The target is a calcium-binding protein from an unclassified Hyphomicrobium.

Target sequence: MLDTDNDATVDLAEAKQAGAAVFDRLDSDKDGTLNVDELSGRLTKEEIEAGNPGHKDNLTRDQYLAIVDLRFKGVDSSHDQKLDIQELSSPSGESLVKLIVYRILI

Starting nanobody, numbered sequentially along the chain: QVQLVQSGGGLVQAGGSLRLSCAASVRIESALLTGWYRQAPGKQRELVADIDIFGDIYYADSGKGRFTISRDNAKNTVYLQMNRLKPEDTAVYYCHAYILGKKLYEAWGQGTQVTVSS

Every structure and outcome here is a computed prediction, not a laboratory measurement.

Q: In the binder's CDR2, D50 and D52 each lie against the target's R103 and form a salt bridge with it. Would D50L with D52E be predicted to help or hurt, compared with the starting design, our first reference?

A: Hurt. L50 touches R103 but cannot pair with its charge. E52 keeps its salt bridge but approaches the target's like-charged E94, and the binder's D56 loses a backbone hydrogen bond to R103. Either substitution could be responsible, and neither is kept.

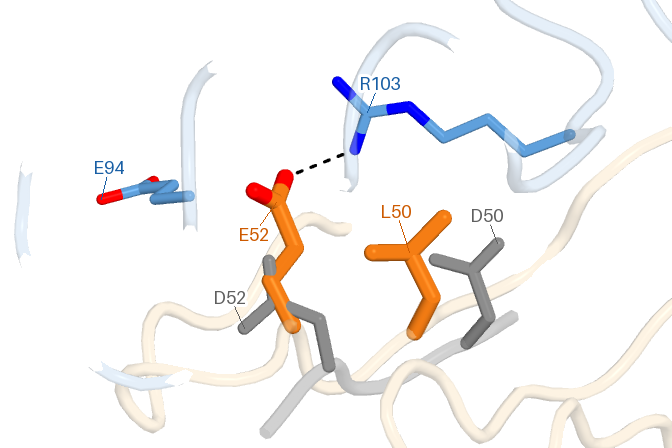
D50L and D52E near the target's E94 and R103, with old side chains gray, new ones orange and target residues blue. The close-ups each come from a single predicted structure, whose polar contacts are dashed; the description keeps to bonds found in a majority of the models.

Q: The binder's L100, in CDR3, nestles among the target's A8, T9, V10, D84 and I85. Is the L100Y variant predicted to bind worse than the reference?

A: Yes, far worse. The variant cannot be placed reliably on the target, so its contacts are unknown. A rigid ring with a polar tip may not fit the space leucine fills.

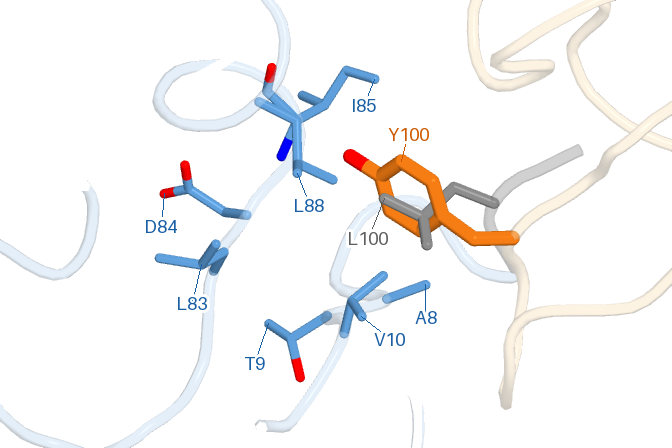
L100Y amid the target's A8, T9, V10, D84 and I85.

Q: This step changes only the binder's D50, which pairs with the target's R103. Where does D50W land in predicted binding, relative to the reference?

A: Below it. W50 touches R103 and hydrogen-bonds to the backbone of the target's I104, but its salt bridge is gone. The binder's D52 and D56 also lose some contact with R103, suggesting that the large ring disturbs its neighbours.

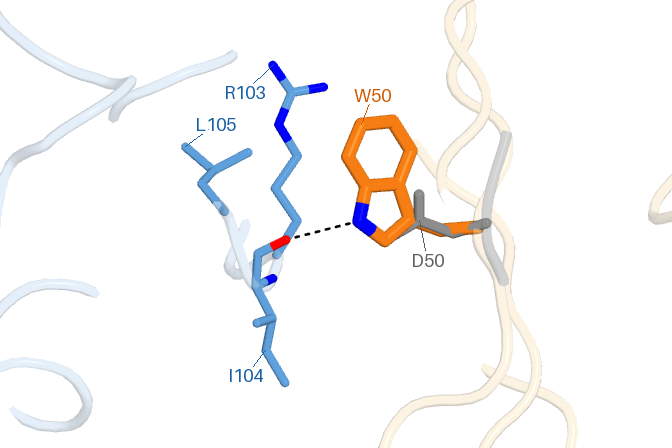
D50W beside the target's R103, I104 and L105.

Q: The binder's Y58, in CDR2, only grazes the target's R103 and I106. What is the expected affinity change for Y58N?

A: An increase. N58 settles against I106, and the binder's framework residue Y37 now meets the target's I104. A smaller side chain may let this target loop sit closer. Y58N joins the reference.

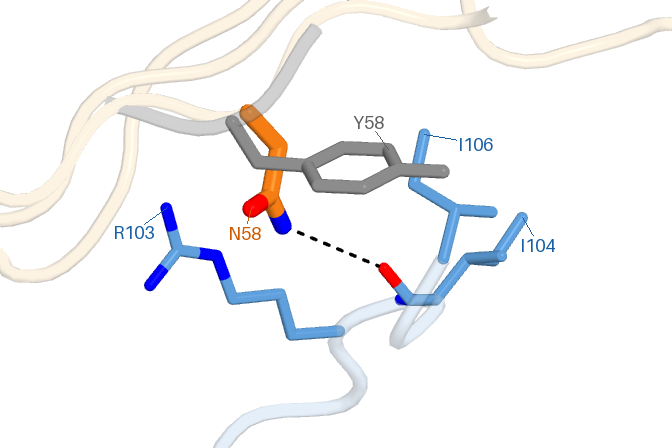
Y58N near the target's R103, I104 and I106.

Q: The binder's D52 is salt-bridged to the target's R103. If the binder carried D52I, would its predicted binding get stronger?

A: No, it would stay about the same. I52 rests against R103 without a salt bridge. The binder's K103 gains contact with the target's E14, while contacts with the target's S89 and D84 slip. The charge at 52 seems dispensable, perhaps because isoleucine can lie along the arginine's hydrocarbon stem. The reference is unchanged.

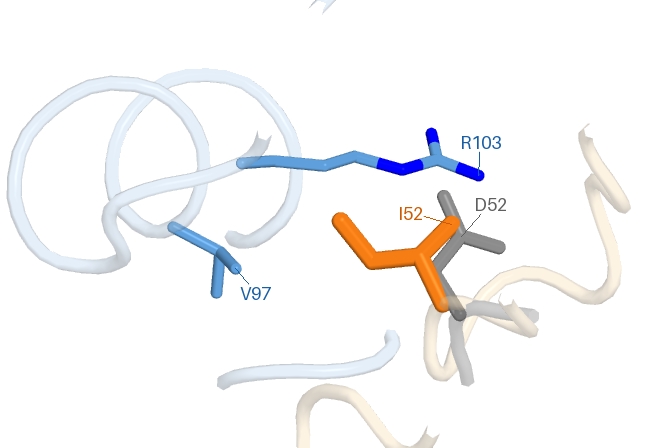
D52I with the target's V97 and R103.

Q: The binder's L32, in CDR1, touches the target's hydrophobic L88, V97 and V101, while its E106, in CDR3, forms a salt bridge with the target's R25. Does L32I with E106D weaken or strengthen modelled binding?

A: It weakens it. I32 no longer reaches L88, and D106 makes no lasting contact. The binder's Y98 also loses its hold on the target's R25 and Y102. Earlier branching at 32 and shorter reach at 106 are both plausible causes, and this step cannot separate them.

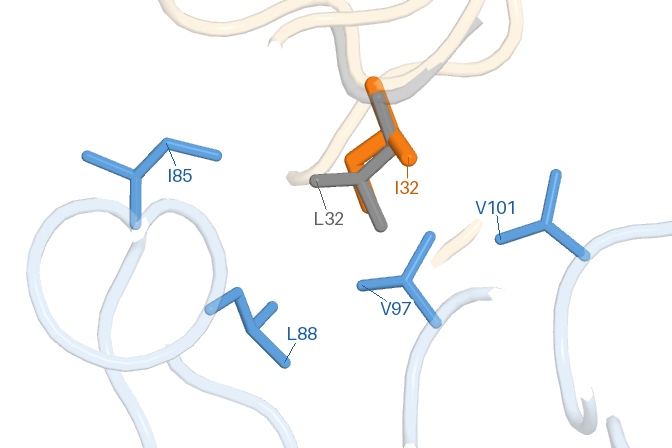
L32I among the target's I85, L88, V97 and V101.

Q: The binder's S30, in CDR1, just brushes the target's I85. Would S30L be expected to help or hurt the interaction?

A: Help. L30 lies against the target's D5, A8 and I85, and the binder's L100 gains contact with the target's L88. Leucine probably covers nonpolar surface that serine is too small to reach. S30L is carried forward.

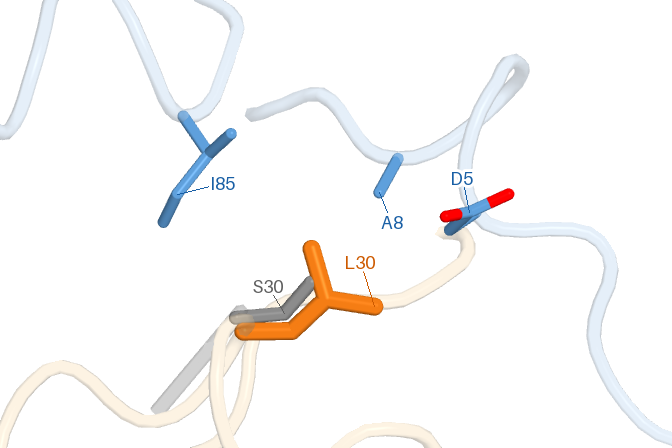
S30L next to the target's D5, A8 and I85.

Q: The reference still pairs the binder's D50 with the target's R103. Is the D50Y variant worse in predicted binding?

A: Yes, much worse. Y50 touches R103 and hydrogen-bonds to it, but the salt bridges from both 50 and the binder's D52 disappear. The binder's F54 also leaves the target's V97. A bulky, neutral ring again seems to disrupt the acidic group around the arginine.

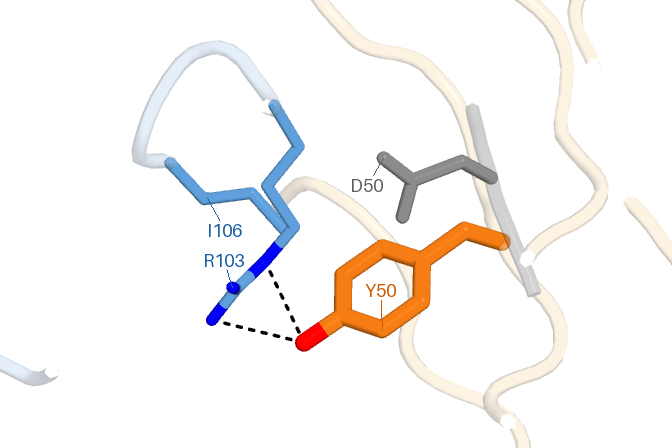
D50Y with the target's R103 and I106.

Q: In CDR3, the binder's Y98 lies against the target's V101 and Y102, and hydrogen-bonds to R25 and the backbone of Y102. The binder's K103 touches the target's E14. Where does Y98F with K103G land in predicted binding?

A: Above the reference. F98 gives up the hydrogen bonds but stays against V101 and Y102, while G103 forms a backbone-to-backbone hydrogen bond with the target's T9. The ring may matter more than its hydroxyl, and glycine may let the loop bend toward T9. Neither can be credited alone, and both enter the reference.

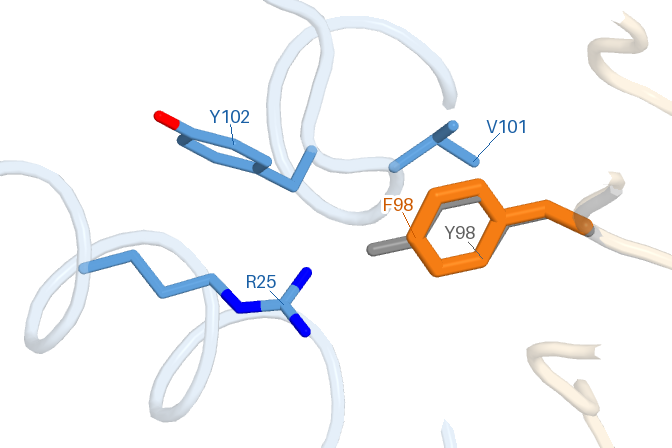
Y98F near the target's R25, V101 and Y102.

Q: The binder's D52 still bridges to the target's R103. What affinity change is expected for D52H?

A: A decrease. H52 touches the target's V97 and R103 but makes no salt bridge. Isoleucine lost that bridge without penalty, so charge loss alone is an unlikely explanation. The polar ring may fit poorly here.

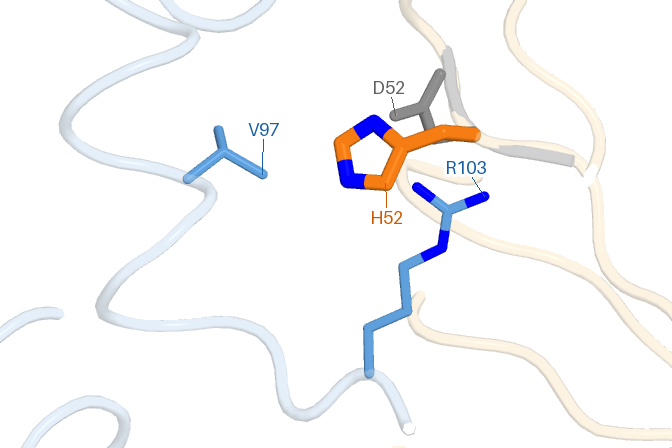
D52H beside the target's V97 and R103.

Q: The binder's N58 rests on the target's I106. With N58H, would predicted binding get stronger?

A: No, it would hold about level. H58 keeps I106 and also touches the target's R103, to no evident benefit. This position seems to accept either of these polar residues, both smaller than the original tyrosine. N58 stays.

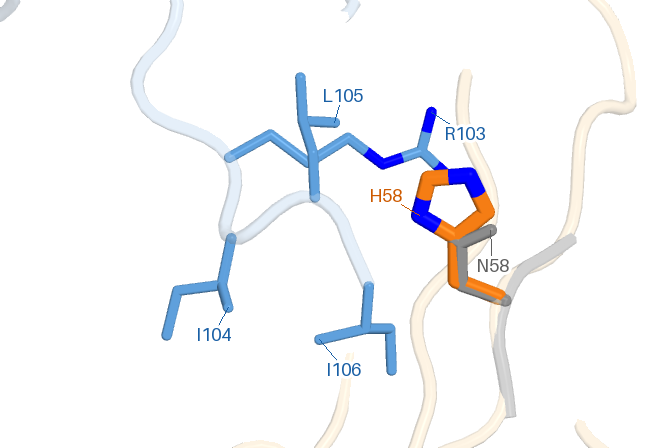
N58H along the target's R103 to I106.

Q: The binder's Y59, in CDR2, has only glancing contact with the target's I106. Does Y59M weaken or strengthen modelled binding?

A: Neither; it holds steady. M59 is just as marginal, although the binder's N58 gains a hydrogen bond to the backbone of the target's I104. Position 59 is probably too peripheral to matter much, and Y59 remains.

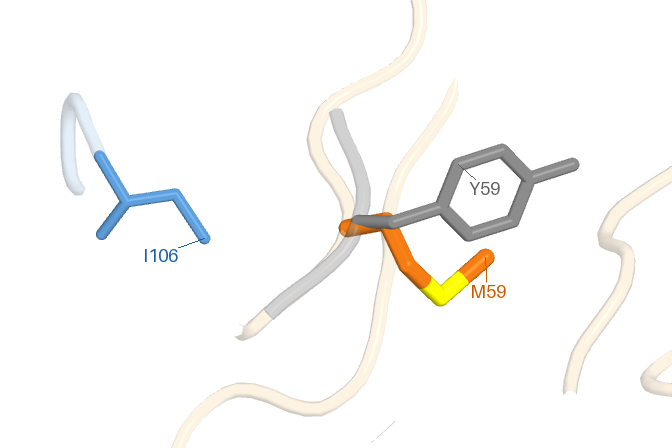
Y59M near the target's I106.

Q: The binder's E29, in CDR1, scarcely reaches the target's I85. Would E29D be predicted to help or hurt?

A: Neither, really. D29 keeps the charge and the same faint contact, so the interface probably changes little. The reference keeps E29.

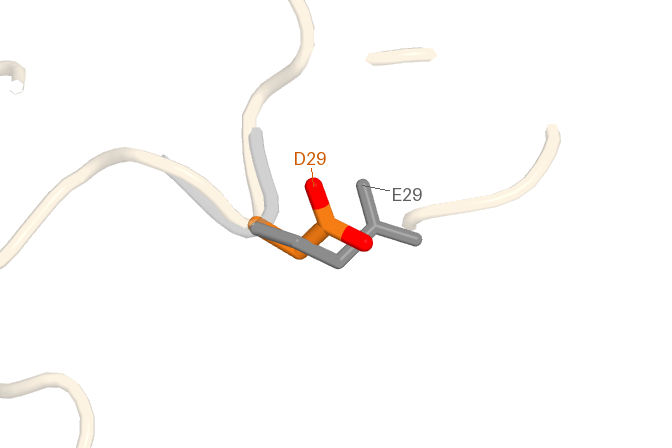
E29D, with no target residue close enough to be drawn.

Q: The binder's I53, in CDR2, leans on the target's helical I85 and S89. Is I53L predicted to bind worse than the reference?

A: No, they are comparable. L53 keeps S89 but loses I85, and the binder's F54 loses the target's V97. The contacts do not explain why these losses cost so little. I53 is retained.

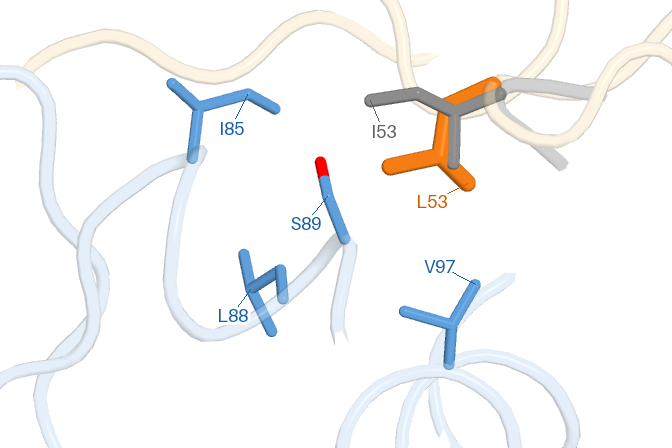
I53L with the target's I85, L88, S89 and V97.

Q: D50E lengthens the binder's acid at 50, which is salt-bridged to the target's R103. Where does this variant land in predicted binding?

A: Below the reference. E50 keeps the salt bridge, and the binder's N58 hydrogen-bonds to the backbone of the target's I104, but the binder's L32 loses the target's V97. Charge alone seems insufficient: the position probably needs aspartate's short length too.

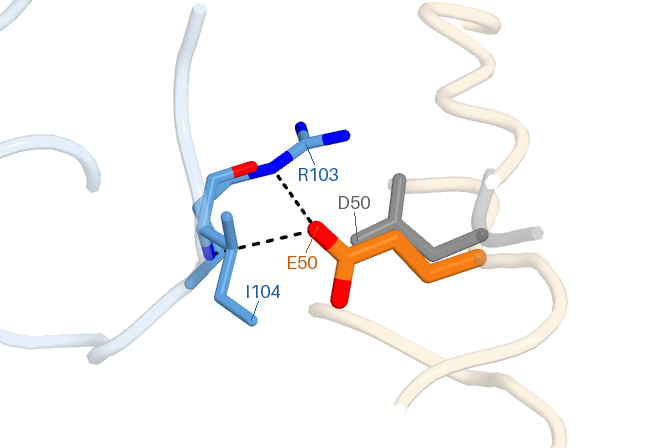
D50E by the target's R103 and I104.

Q: The binder's L30 now contacts the target's A8 and I85, and its L104, in CDR3, skims the target's A18, I100 and V101. What is the expected affinity change for L30K with L104P?

A: A large decrease. K30 keeps A8 but loses I85, and P104 has no lasting contact. The binder's L32 also loses the target's L88 and V97, and its I53 loses S89. A charge beside nonpolar surface could be to blame, as could proline's constraint on the loop. Neither substitution is kept.

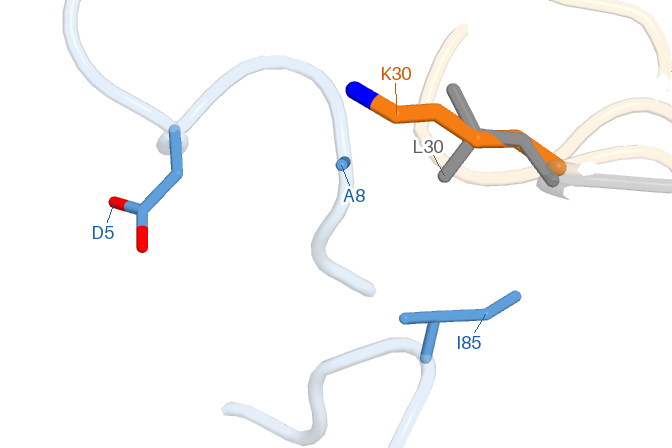
L30K near the target's D5, A8 and I85.

The best design carries S30L, Y58N, Y98F and K103G. It is predicted to bind far better than the start, with a confidently modelled interface.

Final sequence: QVQLVQSGGGLVQAGGSLRLSCAASVRIELALLTGWYRQAPGKQRELVADIDIFGDINYADSGKGRFTISRDNAKNTVYLQMNRLKPEDTAVYYCHAFILGKGLYEAWGQGTQVTVSS

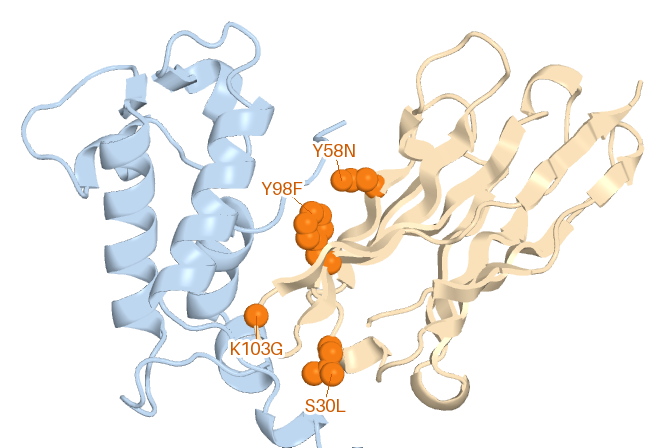
The final complex, with the target pale blue, the binder pale orange and side chains that differ from the start as orange spheres.

The predictions favor a binder that surrounds the target's R103 with short acids, here D50, D52 and D56. Aspartate at 50 does better than every replacement tried, even glutamate, while 52 tolerates isoleucine but not histidine. Nearby, asparagine or histidine at binder position 58 suits the target's I106.

They also favor aliphatic side chains on the target's patch of A8, V10, I85, L88 and V97, supplied by the binder's L30, L32 and L100, with isoleucine or leucine at 53. In CDR3, the favored combination is F98 against the target's V101 and Y102, with G103 joining G101 in backbone hydrogen bonding to the target's T9. The best design also keeps salt bridges from its E106 to the target's R25 and from its R27 to the target's D5.

The predictions argue against large rings at binder position 50, tyrosine at 100, and the pairs L32I with E106D and L30K with L104P. The substitutions tried at the marginal positions 29 and 59 offer no predicted gain.